The surface this antibody Fv covers is a mostly helical patch on a bAvd-like domain-containing protein from the Patescibacteria group. It offers a tryptophan, a tyrosine, small alanine and threonine side chains and a short loop, with polar and charged residues around them.

Target sequence: MISKEKEAYQYWQTLHQNFPKIARFGIGQKIEQSFLSVLELTFTASYLPPEQKVILLGKTISRLDILKFFTQLAWEDKLIPTAKYAELSQKLEEIGRMLGGWRKGLLQKKTPPR

Starting binder: VH: QVQLQESGPGLVKPSETLSLTCTVSGFSVSKAALHWVRQAPGKGLEWLGVIFLGGVTRYNTPFTSRLTISVDTSKNQFSLKLSSVTAADTAVYYCARMESAGLDHWGQGTLVTVSS VL: EIVLTQSPDFQSVTPKEKVTITCRASQSVDSYLHWYQQKPDQSPKLLIKHASTLVSGIPSRFSGSGSGTDFTLTINSLEAEDAATYYCQQDYSHELTFGQGTKLEIK

Folding the sequences together gives this model.
Amino acid sequence: MISKEKEAYQYWQTLHQNFPKIARFGIGQKIEQSFLSVLELTFTASYLPPEQKVILLGKTISRLDILKFFTQLAWEDKLIPTAKYAELSQKLEEIGRMLGGWRKGLLQKKTPPR
Amino acid sequence: QVQLQESGPGLVKPSETLSLTCTVSGFSVSKAALHWVRQAPGKGLEWLGVIFLGGVTRYNTPFTSRLTISVDTSKNQFSLKLSSVTAADTAVYYCARMESAGLDHWGQGTLVTVSS
Amino acid sequence: EIVLTQSPDFQSVTPKEKVTITCRASQSVDSYLHWYQQKPDQSPKLLIKHASTLVSGIPSRFSGSGSGTDFTLTINSLEAEDAATYYCQQDYSHELTFGQGTKLEIK
Repeated sequence: MISKEKEAYQYWQTLHQNFPKIARFGIGQKIEQSFLSVLELTFTASYLPPEQKVILLGKTISRLDILKFFTQLAWEDKLIPTAKYAELSQKLEEIGRMLGGWRKGLLQKKTPPR
Repeated sequence: QVQLQESGPGLVKPSETLSLTCTVSGFSVSKAALHWVRQAPGKGLEWLGVIFLGGVTRYNTPFTSRLTISVDTSKNQFSLKLSSVTAADTAVYYCARMESAGLDHWGQGTLVTVSS
Repeated sequence: EIVLTQSPDFQSVTPKEKVTITCRASQSVDSYLHWYQQKPDQSPKLLIKHASTLVSGIPSRFSGSGSGTDFTLTINSLEAEDAATYYCQQDYSHELTFGQGTKLEIK
């Protein structure tokens, strides 16, 4: 899970380095901070008891949605080429499925199994 | 094996809505950017639009008021609706996949004729 | 809109000869330029991605070059099966565009 987040982050860095200076320190910095926040929250969740994991993973998923929104804005502002945005979107959607699956699995263990 | 297949009516009356479905196998519609492209008889390729993962769409400018692209993940399908068609919309319609760069897989195409 | 202009529109070519098709973009597309082959009554097939990367399964006689605004597709030893229409396409901008096509026929 966190290895997929690291991979997506490294891919983002290859895009961020090509932003014009104003955008690099504007929306580019916001995307950077959002990526690092997802990484931090995922890392922190790995050390929590199941009940607290569920809560933190919900926050992580919400932060990921904000990250997706900012990457869409950067693409709409012509900061990310369409082919690169397609690839980044694929990586972010995969992370979302993994976080959602992890959280769902914890909720099912907390609820008596079917 | 990745496959895409267009389906829908081959004949549409002027002013009506052209509606096509692309059925996908070998990958999930939720894992790639998906495109529609058309080709009028004897003419070149014309890009219509894209739907990205997460539901973000972009349409070629002339079609923004008439075109809708949507996805149905439960059926592994995505679709095209083009409203208020005229004879100028007669073409072969292709669905295509973009995984990383370029349109790497295409459907066979389906001819749609707009005629009374 | 990024306009892609191909040259020539049509070319009649002897087998075994070298063929060159050009694509010029109205503004830089970096290396986000791709080449397709379309045989009569068939779907387009991706040949070259990112200006110069040969797609798996495509014969090595096909090659691509260029960046920015000027791109070239080369067929080093033309085969009869290469009779087709060739398109360039960019996915650098928000809206994808295709070149007008270059039709190759075999003499």

Every structure and outcome described here is computed, and none has been measured. Residues are numbered sequentially along each chain, not by an antibody scheme. Binder residues carry the label VH or VL, and unlabelled residues belong to the target. Each mutant is built on the running best, initially the starting binder, and compared with it.

The first mutant is VH Phe52Ile/Ser100Arg. The phenylalanine, in CDR-H2, lies against Trp75, Thr82, Tyr85 and Ala86, while the serine, in CDR-H3, grazes Ala83 and Glu87. In the prediction, this mutant looks like a step backward. It has no reliable pose, so its contacts cannot be read. Branched isoleucine may fit the ring's site poorly, but the long arginine could also be responsible.

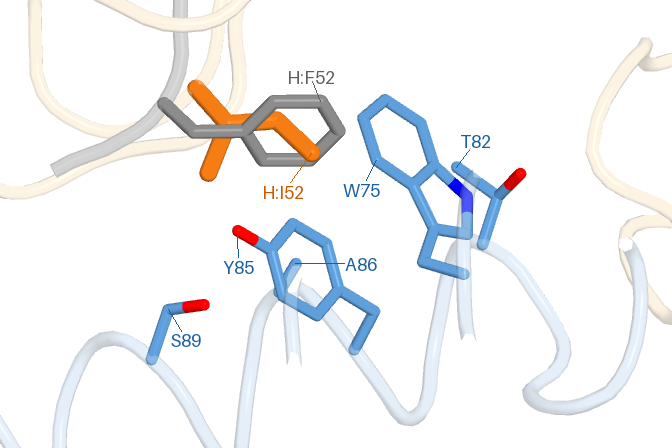
VH Phe52Ile among Trp75, Thr82, Tyr85 and Ala86, with the old side chain gray, the new one orange and target residues blue. Throughout, dashed lines are the polar contacts of just the one model drawn; some don't hold up in repeat predictions, and the text doesn't count them.

VH Gly54His/Arg58Tyr alters CDR-H2, where the glycine just reaches Glu93 and the arginine rests on Trp75. This variant is predicted to bind the target worse, and its placement is uncertain. Histidine may need room that glycine does not, or tyrosine may cover the tryptophan less well than a flexible arginine.

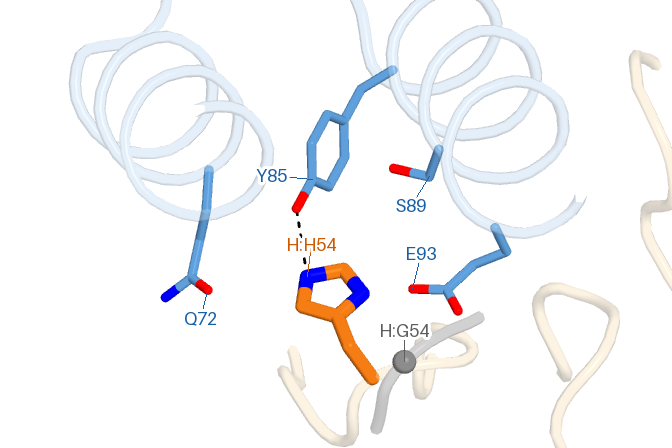
VH Gly54His with Gln72, Tyr85, Ser89 and Glu93.

VH Leu53Pro replaces a CDR-H2 leucine that leans on Gln90 and Glu93. It yields a binder expected to grip the target far more firmly than the running best, and the edit is carried forward. Proline keeps the Gln90 contact and exchanges Glu93 for Ser89. Its ring restricts the backbone, which may hold the loop in a shape that suits the helix, and it no longer presses a greasy side chain against a charged glutamate.

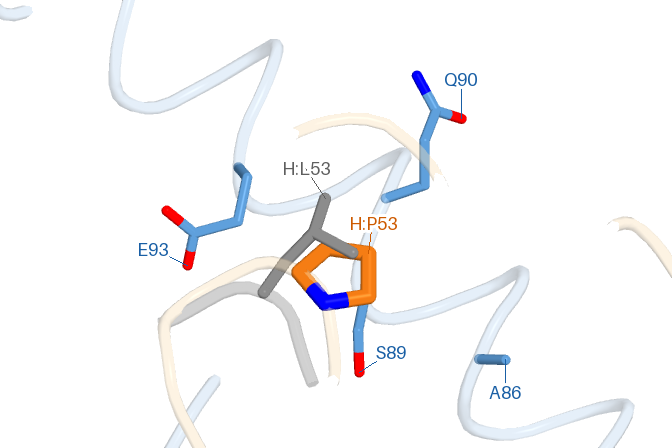
VH Leu53Pro beside Ala86, Ser89, Gln90 and Glu93.

VL Tyr32Met/Asp91Phe changes a CDR-L1 tyrosine lying on Pro81 and Lys84, and a CDR-L3 aspartate whose backbone hydrogen-bonds to that of Thr82. The computed verdict: likely a far poorer binder than the running best. Methionine retains only Pro81, and phenylalanine finds no lasting contact with the target. A bulky ring may disturb CDR-L3, though this pair alone cannot assign the blame.

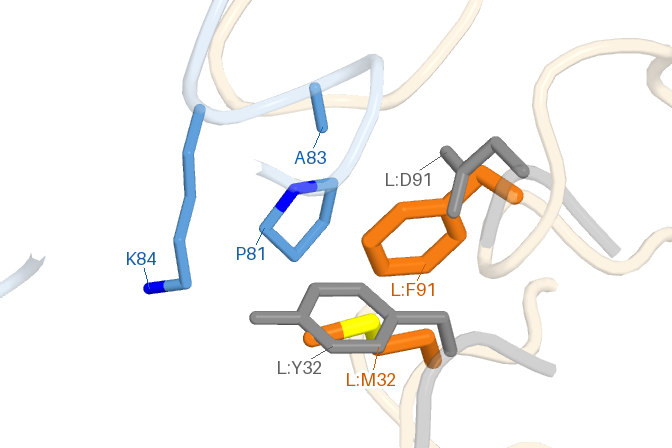
VL Tyr32Met/Asp91Phe with Pro81, Ala83 and Lys84.

VH Phe52Ser/Ser100His replaces the ring that covers Trp75, Thr82, Tyr85 and Ala86, along with the serine at the fringe of Ala83 and Glu87. In the model, these edits render the binder much less sticky toward the target. VH Ser52 only brushes Tyr85 and Ser89. The histidine hydrogen-bonds to Glu87, VH Val50 meets Trp75 and VL Leu96 meets Thr82, but these gains probably cannot repay the loss of a central hydrophobic side chain.

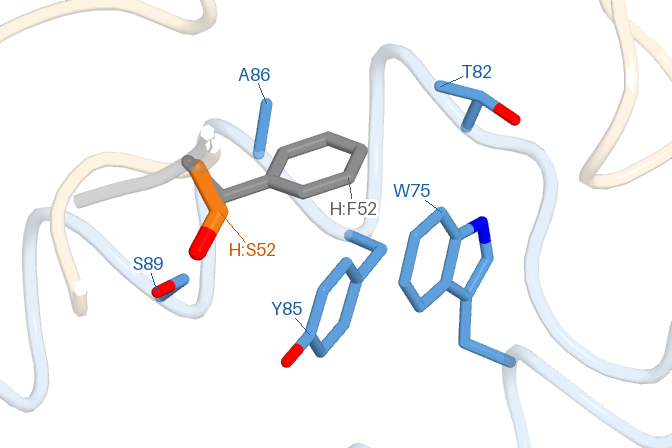
VH Phe52Ser with Trp75, Thr82, Tyr85, Ala86 and Ser89.

VL Asp91Trp is a single edit at the CDR-L3 residue that shares a backbone hydrogen bond with Thr82. Honestly, the modelled mutant looks like a large step backward. Tryptophan presses against Thr82, and the bond is gone. Both mutants with an aromatic residue here fare badly, suggesting that a large ring keeps this loop from seating properly.

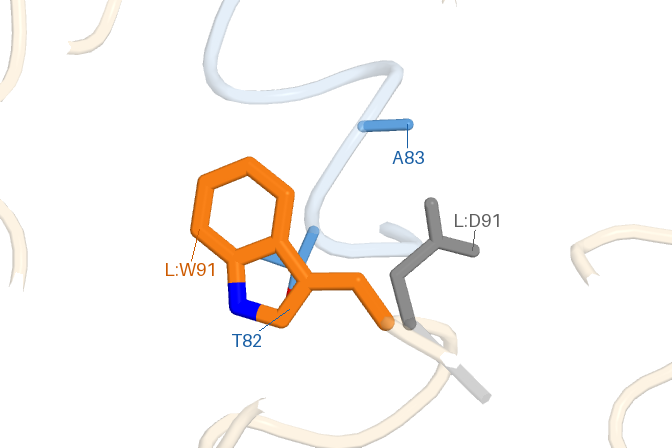
VL Asp91Trp next to Thr82 and Ala83.

VH Phe52Leu puts an aliphatic side chain where the ring meets Trp75, Thr82, Tyr85 and Ala86. The variant is predicted to bind about as well, and the running best stays. Leucine holds all those partners except Thr82. VH Pro53 gains Ala86, while VL Asp91 loses its backbone bond to Thr82 and VL His94 leaves Lys78. The site appears to need well-shaped hydrophobic bulk more than aromaticity, and that backbone bond seems dispensable.

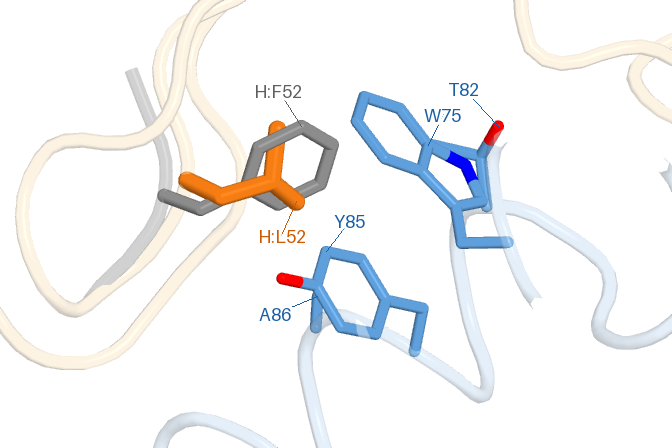
VH Phe52Leu among Trp75, Thr82, Tyr85 and Ala86.

VH Glu99Ser removes a negative charge from a CDR-H3 position that has no stable contact with the target. The resulting binder is expected to grip just as firmly as the running best, and is not kept. Serine makes no lasting contact either, so the charge probably matters little.

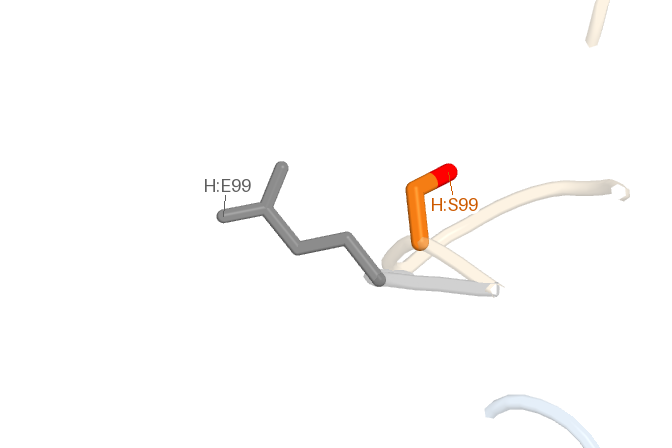
VH Glu99Ser, with no target residue near enough to draw.

VL Tyr32Asn swaps the CDR-L1 ring on Pro81 and Lys84 for a small amide. The prediction: likely on par with the running best, so tyrosine stays. Asparagine only skims those two residues, while VL Leu96 picks up Thr82. Either the ring contributes little or the new contact offsets its loss.

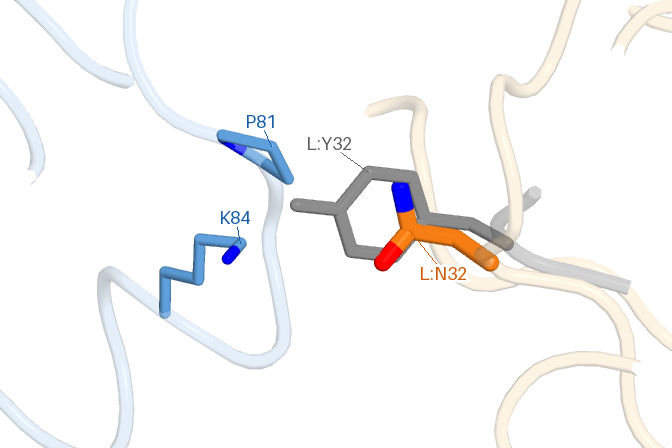
VL Tyr32Asn beside Pro81 and Lys84.

VH Val56His changes a CDR-H2 valine that sits against Gln72. As modelled, the edit leaves the binder less sticky toward the target. Histidine keeps Gln72 and both touches and hydrogen-bonds to Tyr85, so the contacts do not explain the decline. One possibility is that stripping water from the polar ring costs more than the bond returns.

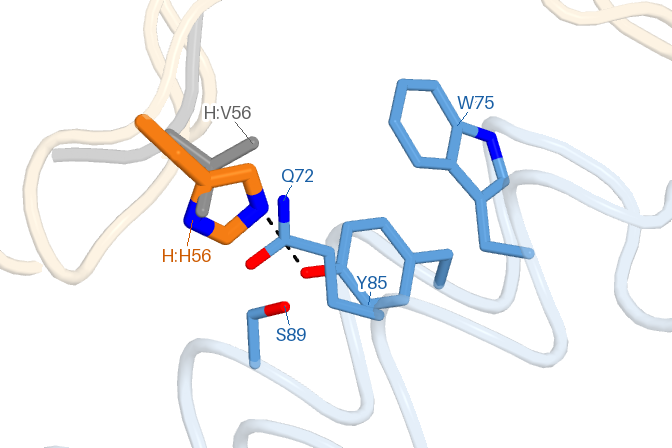
VH Val56His with Gln72, Trp75, Tyr85 and Ser89.

VH Ser30Gln/Ala33Tyr enlarges two CDR-H1 residues, a serine that grazes Arg97 and an alanine that grazes Ala86. This mutant looks like a major setback in the prediction, and no trustworthy pose emerges. A tyrosine may be too large for the space facing Ala86, although the two edits are not tested separately.

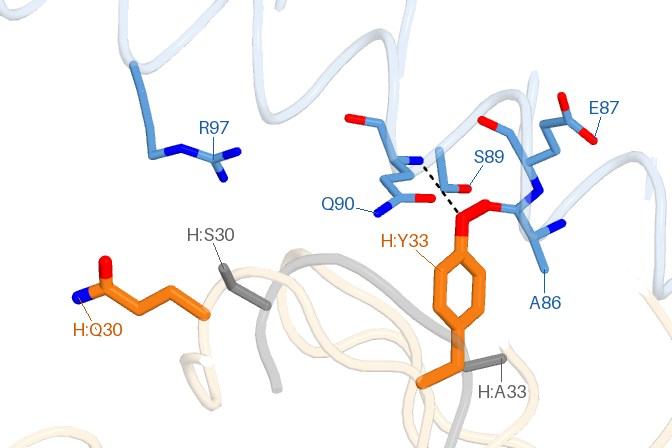
VH Ser30Gln/Ala33Tyr with Ala86, Glu87, Ser89, Gln90 and Arg97.

VH Glu99Ala trims the CDR-H3 glutamate, which has no regular partner on the target, to a methyl group. The variant is computed to bind about as well, leaving the running best unchanged. Like serine, alanine does not engage the target, which supports reading this position as outside the working interface.

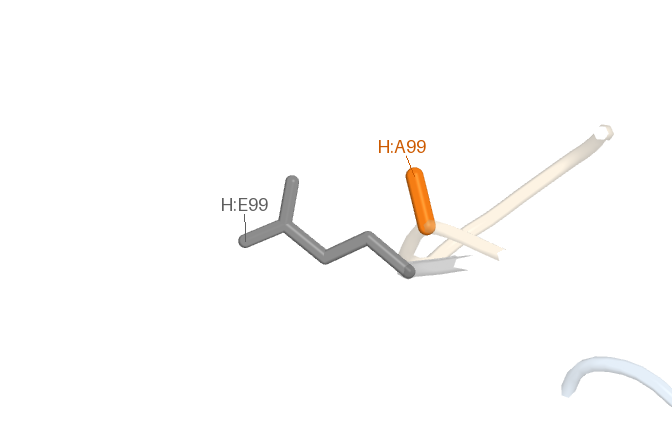
VH Glu99Ala, with no target residue within drawing range.

VH Met98Ile alters a CDR-H3 methionine that rests on Ala83 in the running best. It yields a binder with a far weaker predicted grip. Isoleucine makes no persistent contact with the target. Both residues are hydrophobic, so shape is the likely difference: a long, flexible methionine can reach a small alanine that a shorter, branched side chain misses.

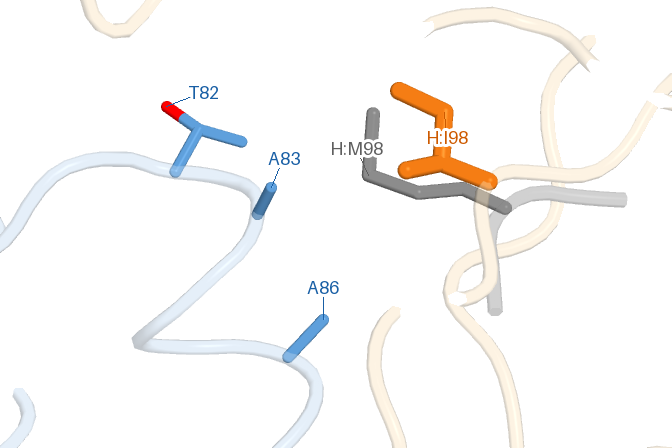
VH Met98Ile with Thr82, Ala83 and Ala86.

VH Ser30Arg/Ser100Asn changes two peripheral serines, the first lightly touching Arg97 and the second Ala83 and Glu87. The modelled result: likely level with the running best, and neither edit is kept. The new arginine brings its positive charge close to that of Arg97, while asparagine touches the same residues as lightly as serine did. These edge positions probably leave room for water to soften the repulsion.

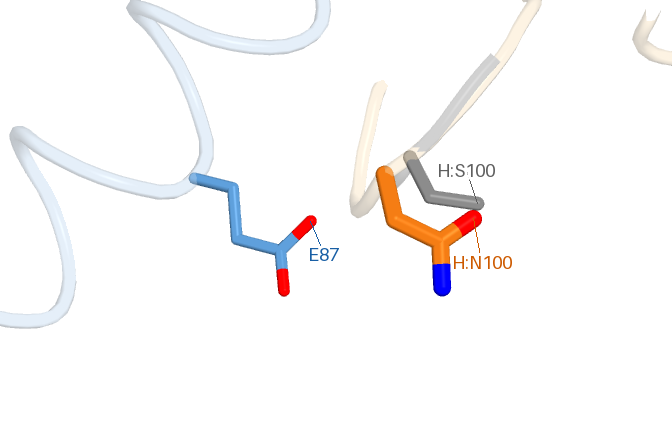
VH Ser100Asn near Glu87.

VH Phe52Leu/VL His94Ser edits both chains. The phenylalanine covers Trp75, Thr82, Tyr85 and Ala86, and the histidine, in CDR-L3, contacts Trp75 and Lys78. Together the edits are predicted to make the binder stickier toward the target, and both enter the running best.

Leucine again keeps Trp75, Tyr85 and Ala86, and serine keeps Trp75. VH Val50 gains Trp75, VH Pro53 gains Ala86 and VL Gln27 hydrogen-bonds to Lys78, while the VL Asp91 backbone bond to Thr82 is lost. Because the leucine alone made no clear difference, the gain seems to need the serine, by itself or in partnership. Its small size may free Lys78 to reach the glutamine.

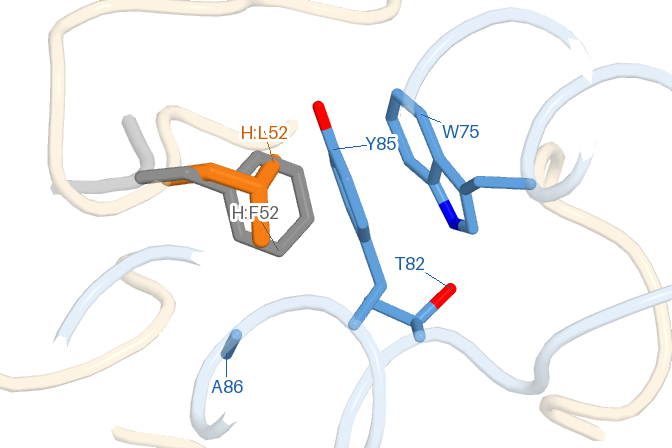
VH Phe52Leu with Trp75, Thr82, Tyr85 and Ala86.

VL Ser93Tyr/Ser94Ala replaces neighbouring CDR-L3 serines, the first brushing Lys78 and Thr82 and the second lying against Trp75. Honestly, the computed mutant looks like a big step backward. Alanine still meets Trp75, and tyrosine lies on Lys78 and makes a backbone hydrogen bond to Thr82. However, Lys78 loses both its bond to VL Gln27 and its contact with VL Tyr92. The new ring may displace those partners, though losing the VL Ser94 hydroxyl could also matter.

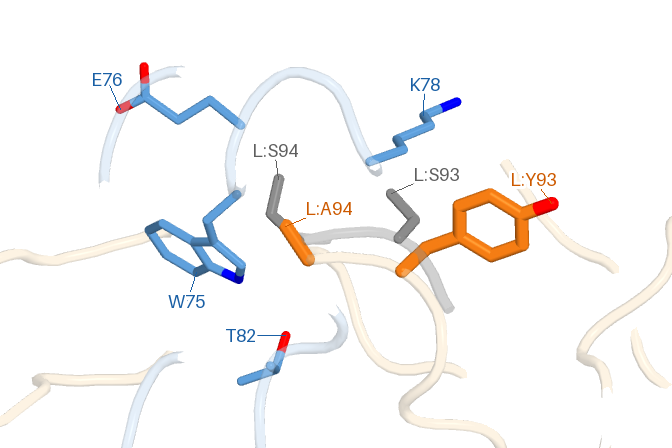
VL Ser93Tyr/Ser94Ala with Trp75, Glu76, Lys78 and Thr82.

VL Tyr32Leu changes the CDR-L1 tyrosine, which in the running best rests on Pro81 alone. This variant is predicted to bind the target better, and it becomes the running best. Leucine has the same partner, so the contacts do not account for the gain. A compact nonpolar side chain may suit the proline ring better than a larger tyrosine or a polar asparagine, though asparagine was tried in an earlier background.

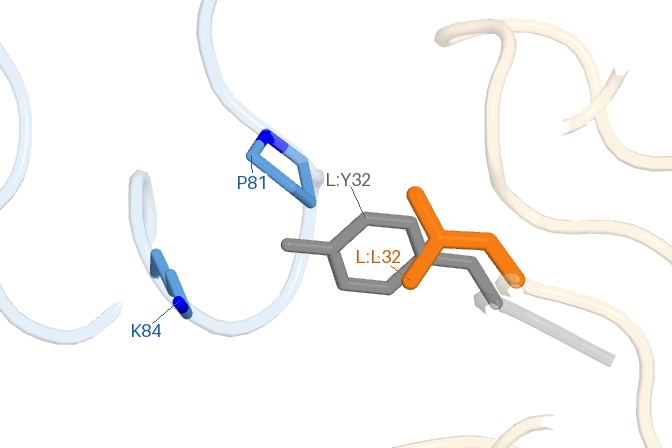
VL Tyr32Leu beside Pro81 and Lys84.

The best design overall carries VH Phe52Leu/Leu53Pro and VL Tyr32Leu/His94Ser. It is predicted to bind far better than the starting binder, and its interface is modelled with confidence.

Final binder: VH: QVQLQESGPGLVKPSETLSLTCTVSGFSVSKAALHWVRQAPGKGLEWLGVILPGGVTRYNTPFTSRLTISVDTSKNQFSLKLSSVTAADTAVYYCARMESAGLDHWGQGTLVTVSS VL: EIVLTQSPDFQSVTPKEKVTITCRASQSVDSLLHWYQQKPDQSPKLLIKHASTLVSGIPSRFSGSGSGTDFTLTINSLEAEDAATYYCQQDYSSELTFGQGTKLEIK

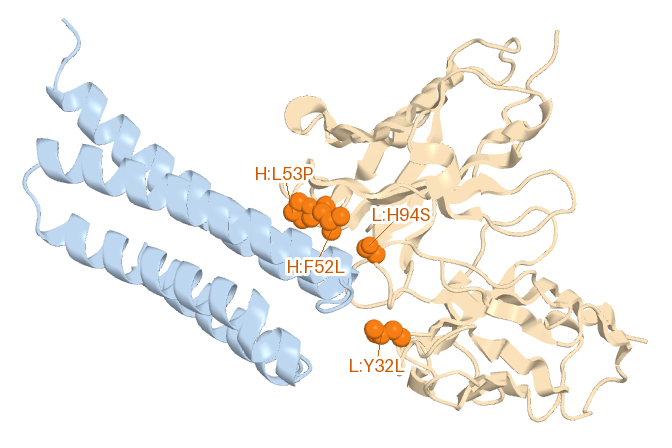
The whole final complex, with the target pale blue, the binder pale orange and the side chains that differ from the start as orange spheres.

The predictions favor a binder that covers this patch with closely fitting, largely nonpolar side chains. CDR-H2 supplies much of the cover, with VH Leu52 on Trp75, Tyr85 and Ala86, and VH Val56 on Gln72 and Trp75. The rigid VH Pro53, which gives the largest predicted gain, lies against Ala86, Ser89 and Gln90. VH Val50, VH Arg58 and a small VL Ser94 also surround Trp75, and VH Lys31 rests on Gln90. Thr82 and Ala83 appear to want the long reach of VH Met98. On the target's loop, the models favor an aliphatic VL Leu32 against Pro81, with VL Gln27 hydrogen-bonding to Lys78 and VL Tyr92 lying alongside it.

The same predictions argue against a large aromatic in place of VL Asp91, histidine at VH 56 and isoleucine at VH 98. Less certainly, because the evidence comes from paired edits, they disfavor serine or isoleucine at VH 52 and new rings at VH 33, VH 54, VH 58 or VL 93. VH 99 tolerates smaller residues without benefit, and arginine at VH 30 with asparagine at VH 100 is likewise neutral. An added hydrogen bond is not enough on this surface, since several mutants gain one and still lose predicted affinity.